# Reading a minibinder's interface with an Fe2+ transport protein

The starting design is a 78-residue minibinder that lays one strand alongside a strand of its target, an Fe2+ transport protein, and rests a helix on the neighbouring surface. Every structure and outcome here is a computed prediction, not a laboratory measurement.

Target sequence: MVVPLLSLLPGERGIVVDLRGGPNFRSRLYAMGLAPGAVVRVLENYPRGPLIVEVGGTRIALGKGMAARVFVRKL

Starting design: DEDEDEDENEENGEYAVEIDPKKGKFIFDYPKKISKGFAIDTLKYLIELFGVDSVIEQLKELGIFKKLEKYLKKVLSQ

Computed backbone of the complex, before any changes:
């Protein structure tokens, strides 16, 4: 089941399957570890702020516009 | 002109901060402007992780302290 990363609740995990944006968007996310096949865990969801996720021991505060374009297979 | 490409509107409204809790470091990878909500809540999160002194030091090293100072003041006044 593939869902937007933004839809995961704190504590939930997913495997990145798609990044829906332009080449610059994808390159930025790849550089931060959000590439297809990566396991991502949601840590915090600030309603008017970032979605905080964890990937490979690194944490990323994602703006909601970016988080909405990351698609994962929920674990 | 509003010359946004539908697939590439990352310069406005799309923000990310890379955070390395093991090294105690973060990097703002963001465009020319940042939303109030993202800035305030991200700064709160970073301060909780690393402490206010470390966060201020790193914002100055990144050259963005002045840009975020107003949000930092709001976070610290709570």
């Amino acid at each position: 089941m593939v869902v937007p990363l933004l839809s995961l609740l704190p504590g939930e995990r997913g495997i990145v399957v798609d990044l829906r944006g332009g080449p610059n968007f994808r390159s930025r996310l790849y550089a931060m570890g959000l590439a297809p096949g990566a396991v991502v865990r949601v840590l915090e969801n600030y309603p008017r702020g970032p979605l905080i996720v964890e990937v490979g021991g690194t944490r990323i505060a994602l703006g909601k516009g970016m988080a909405a374009r990351v698609f994962v297979r929920k674990l | 002109d509003e010359d946004e490409d539908e697939d590439e509107n990352e310069e406005n409204g799309e923000y990310a901060v890379e955070i390395d809790p093991k090294k105690g470091k973060f990097i703002f990878d963001y465009p020319k402007k940042i939303s109030k909500g993202f800035a305030i809540d991200t700064l709160k999160y970073l301060i909780e992780l690393f402490g206010v002194d470390s966060v201020i030091e790193q914002l100055k090293e990144l050259g963005i302290f002045k840009k975020l100072e107003k949000y930092l003041k709001k976070v610290l006044s709570q």

The binder's Y15, V17 and I19 form backbone hydrogen bonds with target G63, A61 and R59, respectively. Along this stretch, binder A16 meets target M32 and L62, binder E18 lies against M32, and binder I19 and P21 lean on R59. Just before it, binder E14 forms a salt bridge with target R69.

From the binder's helix, F38 covers target P50, A61, L62 and G63, and D41 rests against target Y46 and G49. Binder Y45 touches target Y46 and I52 and hydrogen bonds to R59. Each new design is made from, and compared with, the best so far, called the parent.

## Design 1

Problem: Explain what N9->Y, Y15->L and I19->N do to binding.

Solution: They greatly impair predicted binding. Binder N9 has no lasting target contact in the parent, whereas Y15 and I19 flank the paired strand. The variant cannot be placed reliably, so lost packing at those flanks is only a plausible cause.

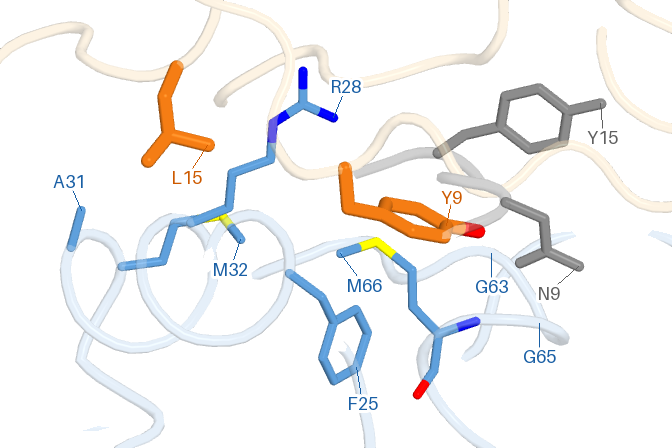
Y15->L and N9->Y are overlaid on the parent's pose, with old side chains gray, new ones orange and target residues, including R28 and G63, blue. These views use one predicted model apiece and draw its polar contacts as dashes; only those that persist from model to model count as bonds in the text.

## Design 2

Problem: If D7->S, D41->Y and Y45->Q are made, does binding suffer?

Solution: Yes, predicted binding suffers badly, and no dependable pose emerges. Glutamine removes the binder ring that lies against target Y46 and I52. That may matter, but its effect cannot be separated from those of the other substitutions.

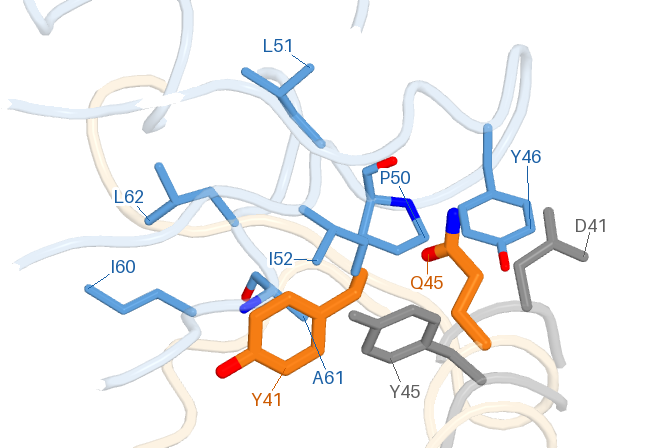
D41->Y and Y45->Q are overlaid on the parent's pose with target Y46, P50 and I52.

## Design 3

Problem: Are E6->Q, E10->W and A16->M bad news for binding?

Solution: No, the prediction is about neutral, and the parent stays. Binder M16 keeps alanine's contacts with target M32 and L62 and also reaches R28 and M66. Binder W10 only grazes target R69, and Q6 has no regular partner. Extra contact need not improve a design.

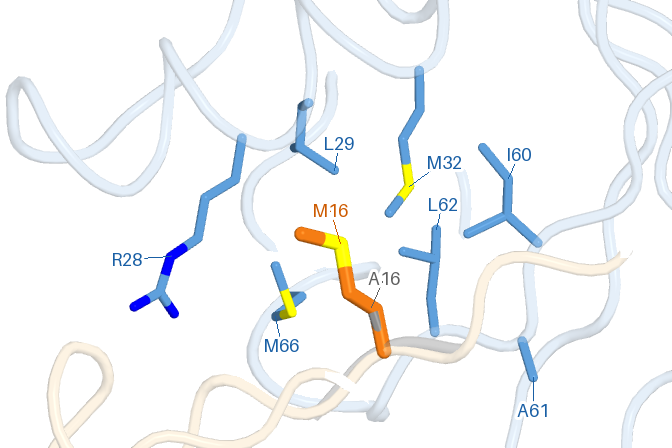
A16->M is shown with target R28, M32, L62 and M66.

## Design 4

Problem: What is the expected affinity change for A16->R, I19->M and L49->I?

Solution: A large predicted decrease. Binder M19 extends its packing to target I52, I60 and A61, while I49, like leucine, only brushes R59. However, binder R16 loses target L62, and binder Y15 loses its backbone bond to G63. A long, charged side chain may fit poorly at the nonpolar patch that alanine occupies.

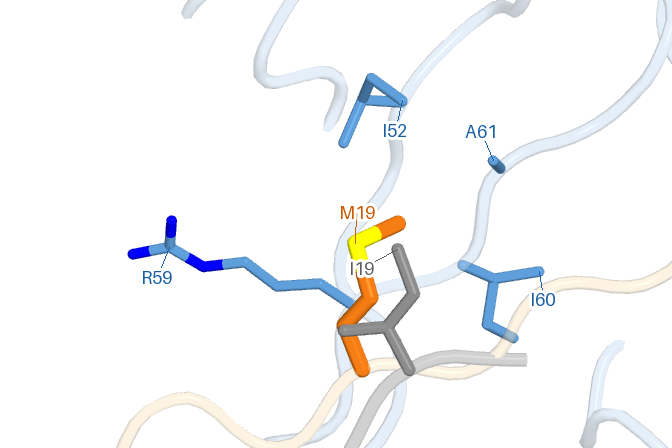
I19->M is shown with target I52, R59, I60 and A61.

## Design 5

Problem: Do Y15->F, A16->I and Y45->E weaken or strengthen the association?

Solution: They greatly weaken the modelled association, leaving the pose uncertain. Glutamate cannot reproduce binder Y45's aromatic packing, and branched isoleucine may crowd target M32 and L62 where flexible methionine fits. Neither explanation is tested alone.

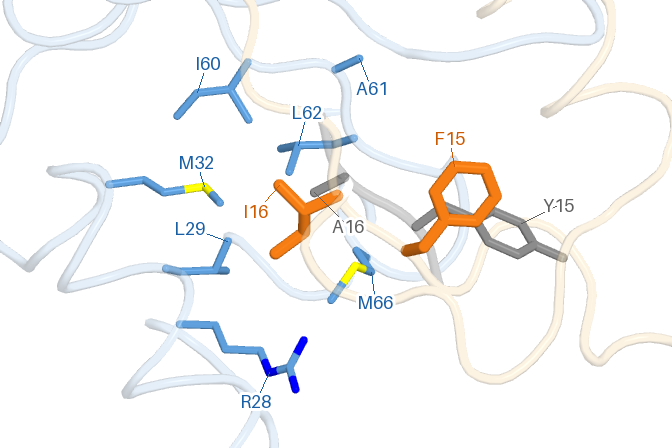
A16->I and Y15->F appear with target R28, M32 and L62.

## Design 6

Problem: Explain how V17->F and I19->Q affect binding.

Solution: They severely impair computed binding, with no trustworthy placement. Both parent residues pair with the target through their backbones. A bulky ring at binder position 17 or a polar amide at 19 could unsettle that pairing.

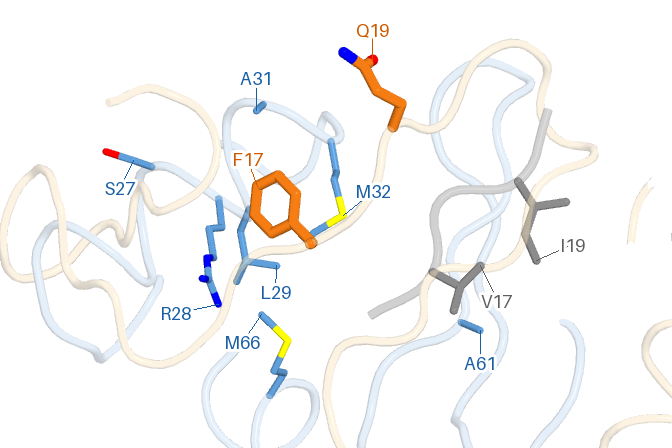
V17->F and I19->Q are laid onto the parent's pose with target M32, A61 and M66.

## Design 7

Problem: If we make A16->Y, I19->E and P21->Y, does binding suffer?

Solution: Yes, it is predicted to suffer heavily. In the parent, binder I19 and P21 lie against target R59. Glutamate offers that arginine an opposite charge but gives up nonpolar surface, while the tyrosines add bulk. Without a reliable pose, the cause stays open.

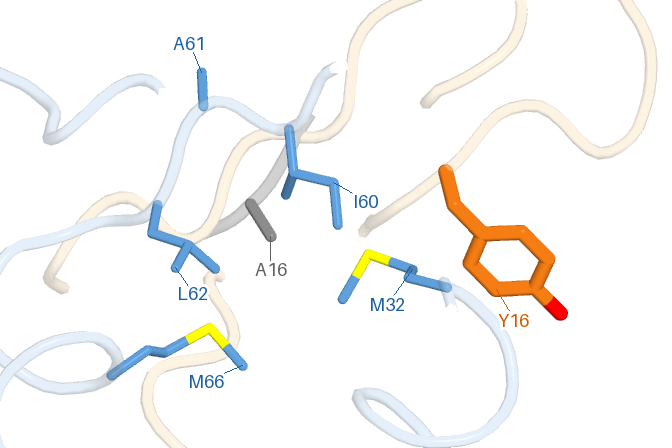
A16->Y is laid onto the parent's pose with target M32, L62 and M66.

## Design 8

Problem: Are Y15->L, V17->Q and I19->W good or bad news for binding?

Solution: Very bad news: predicted binding falls sharply and the pose is unresolved. Each replaced residue makes a backbone bond to the target. Those backbone atoms remain, which suggests that the side chains help hold the strand in place.

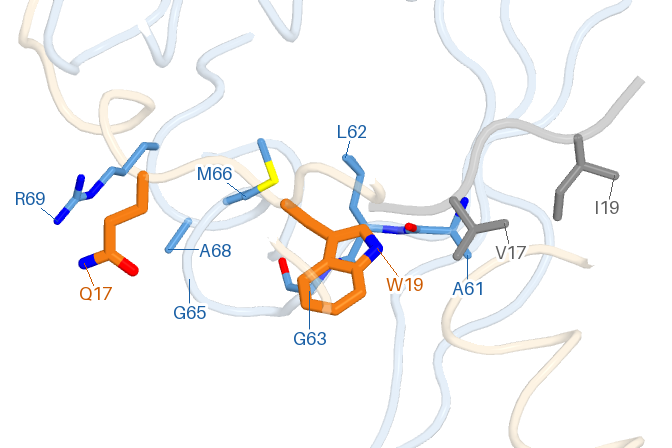
I19->W and V17->Q are superimposed on the parent's pose with target A61, L62 and G63.

## Design 9

Problem: What affinity change do we expect from D41->L and L49->Q?

Solution: A predicted decrease. Binder L41 keeps target Y46 but exchanges G49 for P50, and Q49 skims target R59 much as leucine does. These small contact changes do not explain the loss.

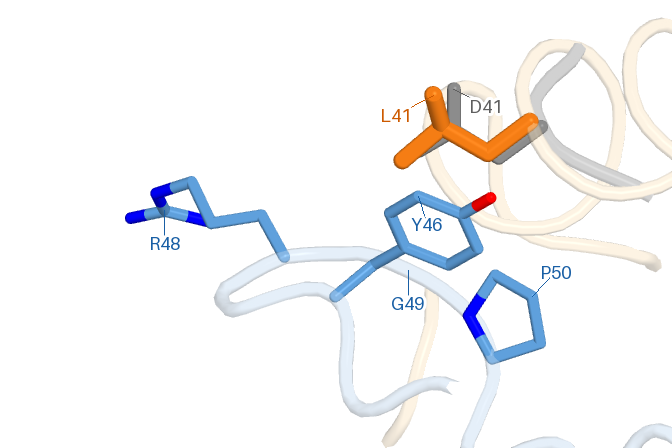
D41->L appears with target Y46, R48, G49 and P50.

## Design 10

Problem: Do F38->L and T42->I weaken or strengthen the association?

Solution: They weaken it greatly in the prediction, and no pose can be trusted. Leucine lacks the broad face that binder F38 presents to target P50 and A61 through G63. Binder T42 lightly touches the same patch, so a larger isoleucine could also disturb the fit.

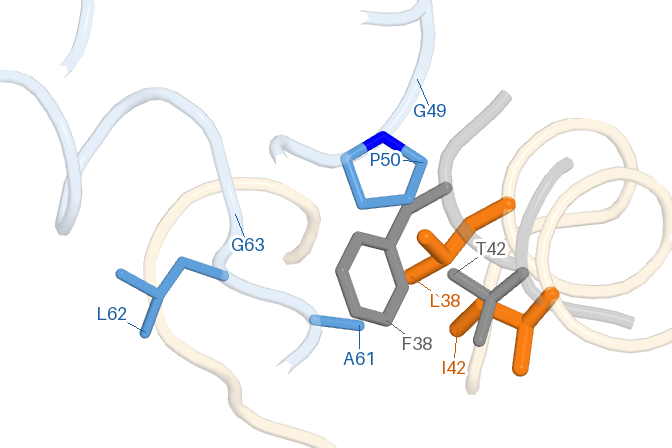
F38->L and T42->I appear with target P50, A61, L62 and G63.

## Design 11

Problem: Explain what D7->W and V17->I do to binding.

Solution: They impair predicted binding. Binder position 7 still has no persistent target contact, and I17 keeps valine's backbone bond to target A61. The contacts give no explanation, although added bulk at 17 is a candidate.

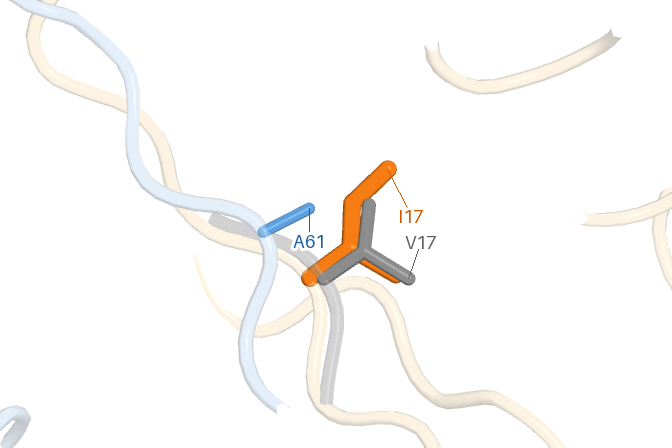
V17->I is shown with target A61.

## Design 12

Problem: If I19->V and L49->I are made, does binding suffer?

Solution: Yes, computed binding drops steeply, and the binder's placement becomes doubtful. In the parent, I19 rests against target R59 and L49 just reaches it. Both substitutions preserve hydrophobicity, so side-chain length and shape probably matter here.

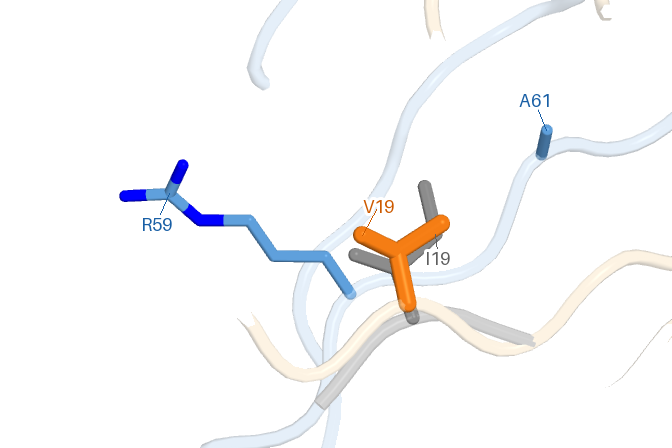
I19->V is shown with target R59 and A61.

## Design 13

Problem: Are E10->Y, F38->Y and Y45->F bad news for binding?

Solution: Yes, predicted binding suffers greatly, with no credible pose. Binder position 38 gains a hydroxyl at a largely nonpolar patch, while 45 loses the hydroxyl that presumably bonds to target R59. Either could be costly; binder E10 has no stable target contact to lose.

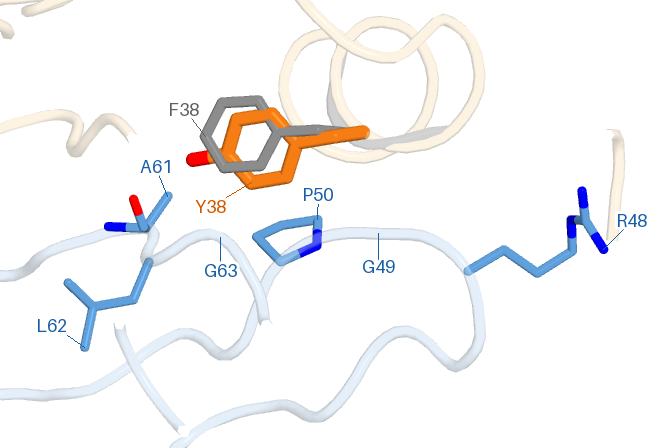
F38->Y is overlaid on the parent's pose with target P50, A61, L62 and G63.

## Design 14

Problem: What is the expected affinity change for V17->A and D41->Y?

Solution: A predicted increase, and this design becomes the parent. Binder A17 keeps the backbone bond to target A61. Binder Y41 retains aspartate's contacts with target Y46 and G49 and adds R48, plausibly because a ring covers more of that loop. Elsewhere, binder E14 and D29 gain hydrogen bonds with target R28, and E14 also forms a salt bridge with it.

Neither substitution earns sole credit. D41->Y also appears in Design 2, so its companions evidently matter.

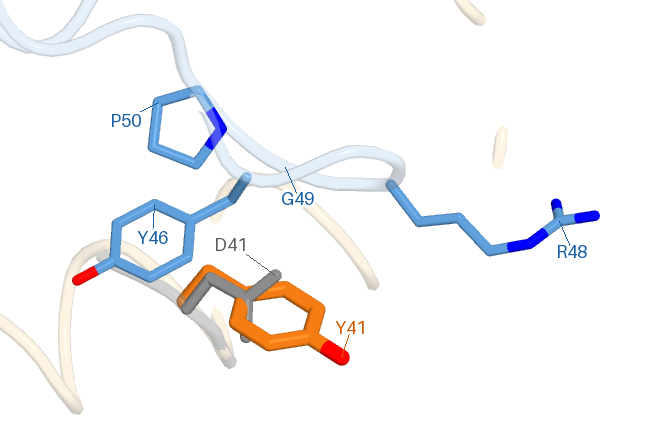
D41->Y appears with target Y46, R48, G49 and P50.

## Design 15

Problem: Do E11->R, E14->G and I19->K weaken or strengthen the association?

Solution: They greatly weaken the predicted association, and the pose shifts. Glycine removes binder E14's salt bridges to target R28 and R69. Binder R11 loses the backbone bond to target G65, K19 lets go of target R59, and Y15 moves from target G63 to R28, M32 and M66. Making the binder more positive likely suits this arginine-rich surface poorly.

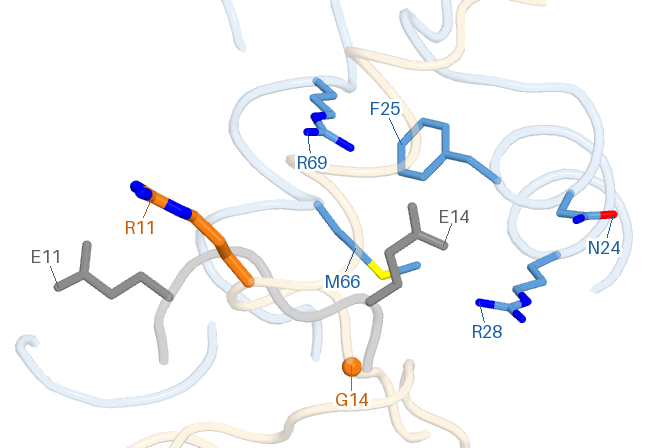
E14->G and E11->R appear with target F25, R28, M66 and R69.

## Design 16

Problem: Explain how D1->N, E18->V and E48->D affect binding.

Solution: They enhance predicted binding, and all pass into the new parent. Binder V18 lies against target M32, as glutamate does, and binder D29 now touches M32 too. Valine favors strands and is a nonpolar partner for methionine, making it a plausible contributor. Binder positions 1 and 48 have no consistent target contact before or after, but indirect effects remain possible.

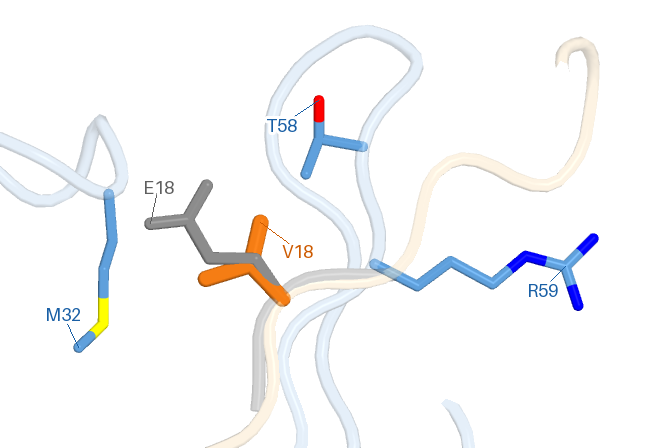
E18->V is shown with target M32, T58 and R59.

## Design 17

Problem: If we make Y15->Q and I19->F, does binding suffer?

Solution: Yes, modelled binding declines. Both backbone bonds survive, and binder F19 reaches target I60 as well as R59. Binder Q15, however, loses tyrosine's packing against target G63, which may outweigh that addition.

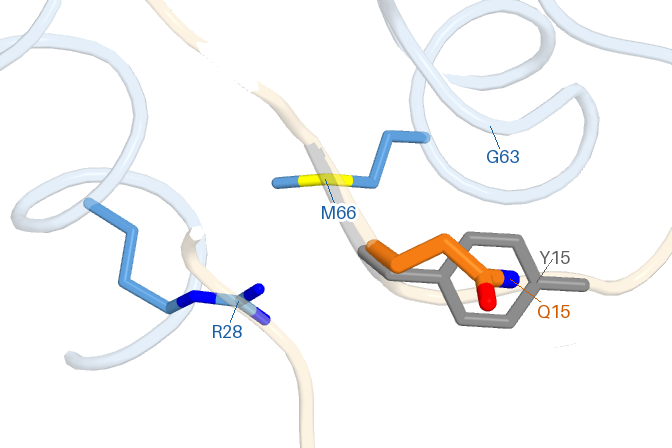
Y15->Q is shown with target R28, G63 and M66.

## Design 18

Problem: Are A17->L and F38->L good or bad news for binding?

Solution: Very bad news for predicted binding. Binder L17 adds packing against target A61, but L38 gives up A61 and L62 while picking up G49. Hydrogen bonds from binder G13 to target M66 and from binder E14 to target R28 also disappear. Moving bulk from helix to strand may seat the binder less well.

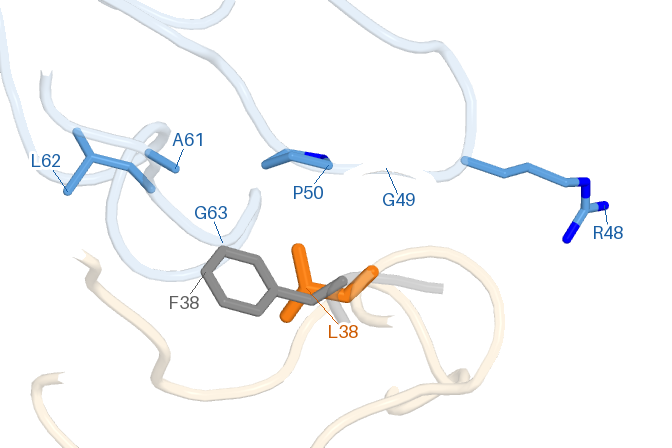
F38->L appears with target G49, P50, A61, L62 and G63.

## What the target wants from a binder

The best overall is Design 16, which carries D1->N, V17->A, E18->V, D41->Y and E48->D. It is predicted to bind far better than the starting design, and its interface is modelled with confidence.

Final sequence: NEDEDEDENEENGEYAAVIDPKKGKFIFDYPKKISKGFAIYTLKYLIDLFGVDSVIEQLKELGIFKKLEKYLKKVLSQ

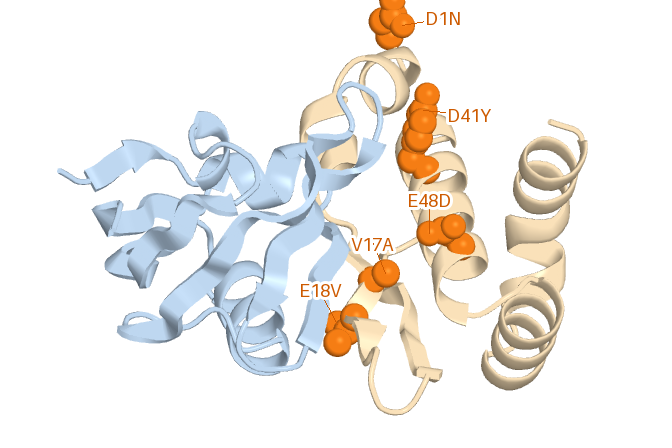
The final complex shows the target in pale blue, the binder in pale orange and side chains that differ from the start as orange spheres.

The predictions favor backbone pairing of binder positions 15, 17 and 19 with target G63, A61 and R59. Because substitutions always come in groups, the side-chain preferences are inferences: tyrosine at 15, a small residue at 17 and isoleucine at 19. Facing target M32, they favor alanine at binder position 16, with methionine tolerated, and valine at 18.

On the binder's helix, the favored arrangement is aromatic, with F38 over target P50 and A61 through G63, Y41 against target Y46, R48 and G49, and Y45 reaching target I52 and R59. The binder's acidic E14 and D29 complement target R69 and R28.

The predictions argue against enlarging binder position 17, replacing I19, F38 or Y45 even with close relatives, and adding positive charge along the paired strand or just before it.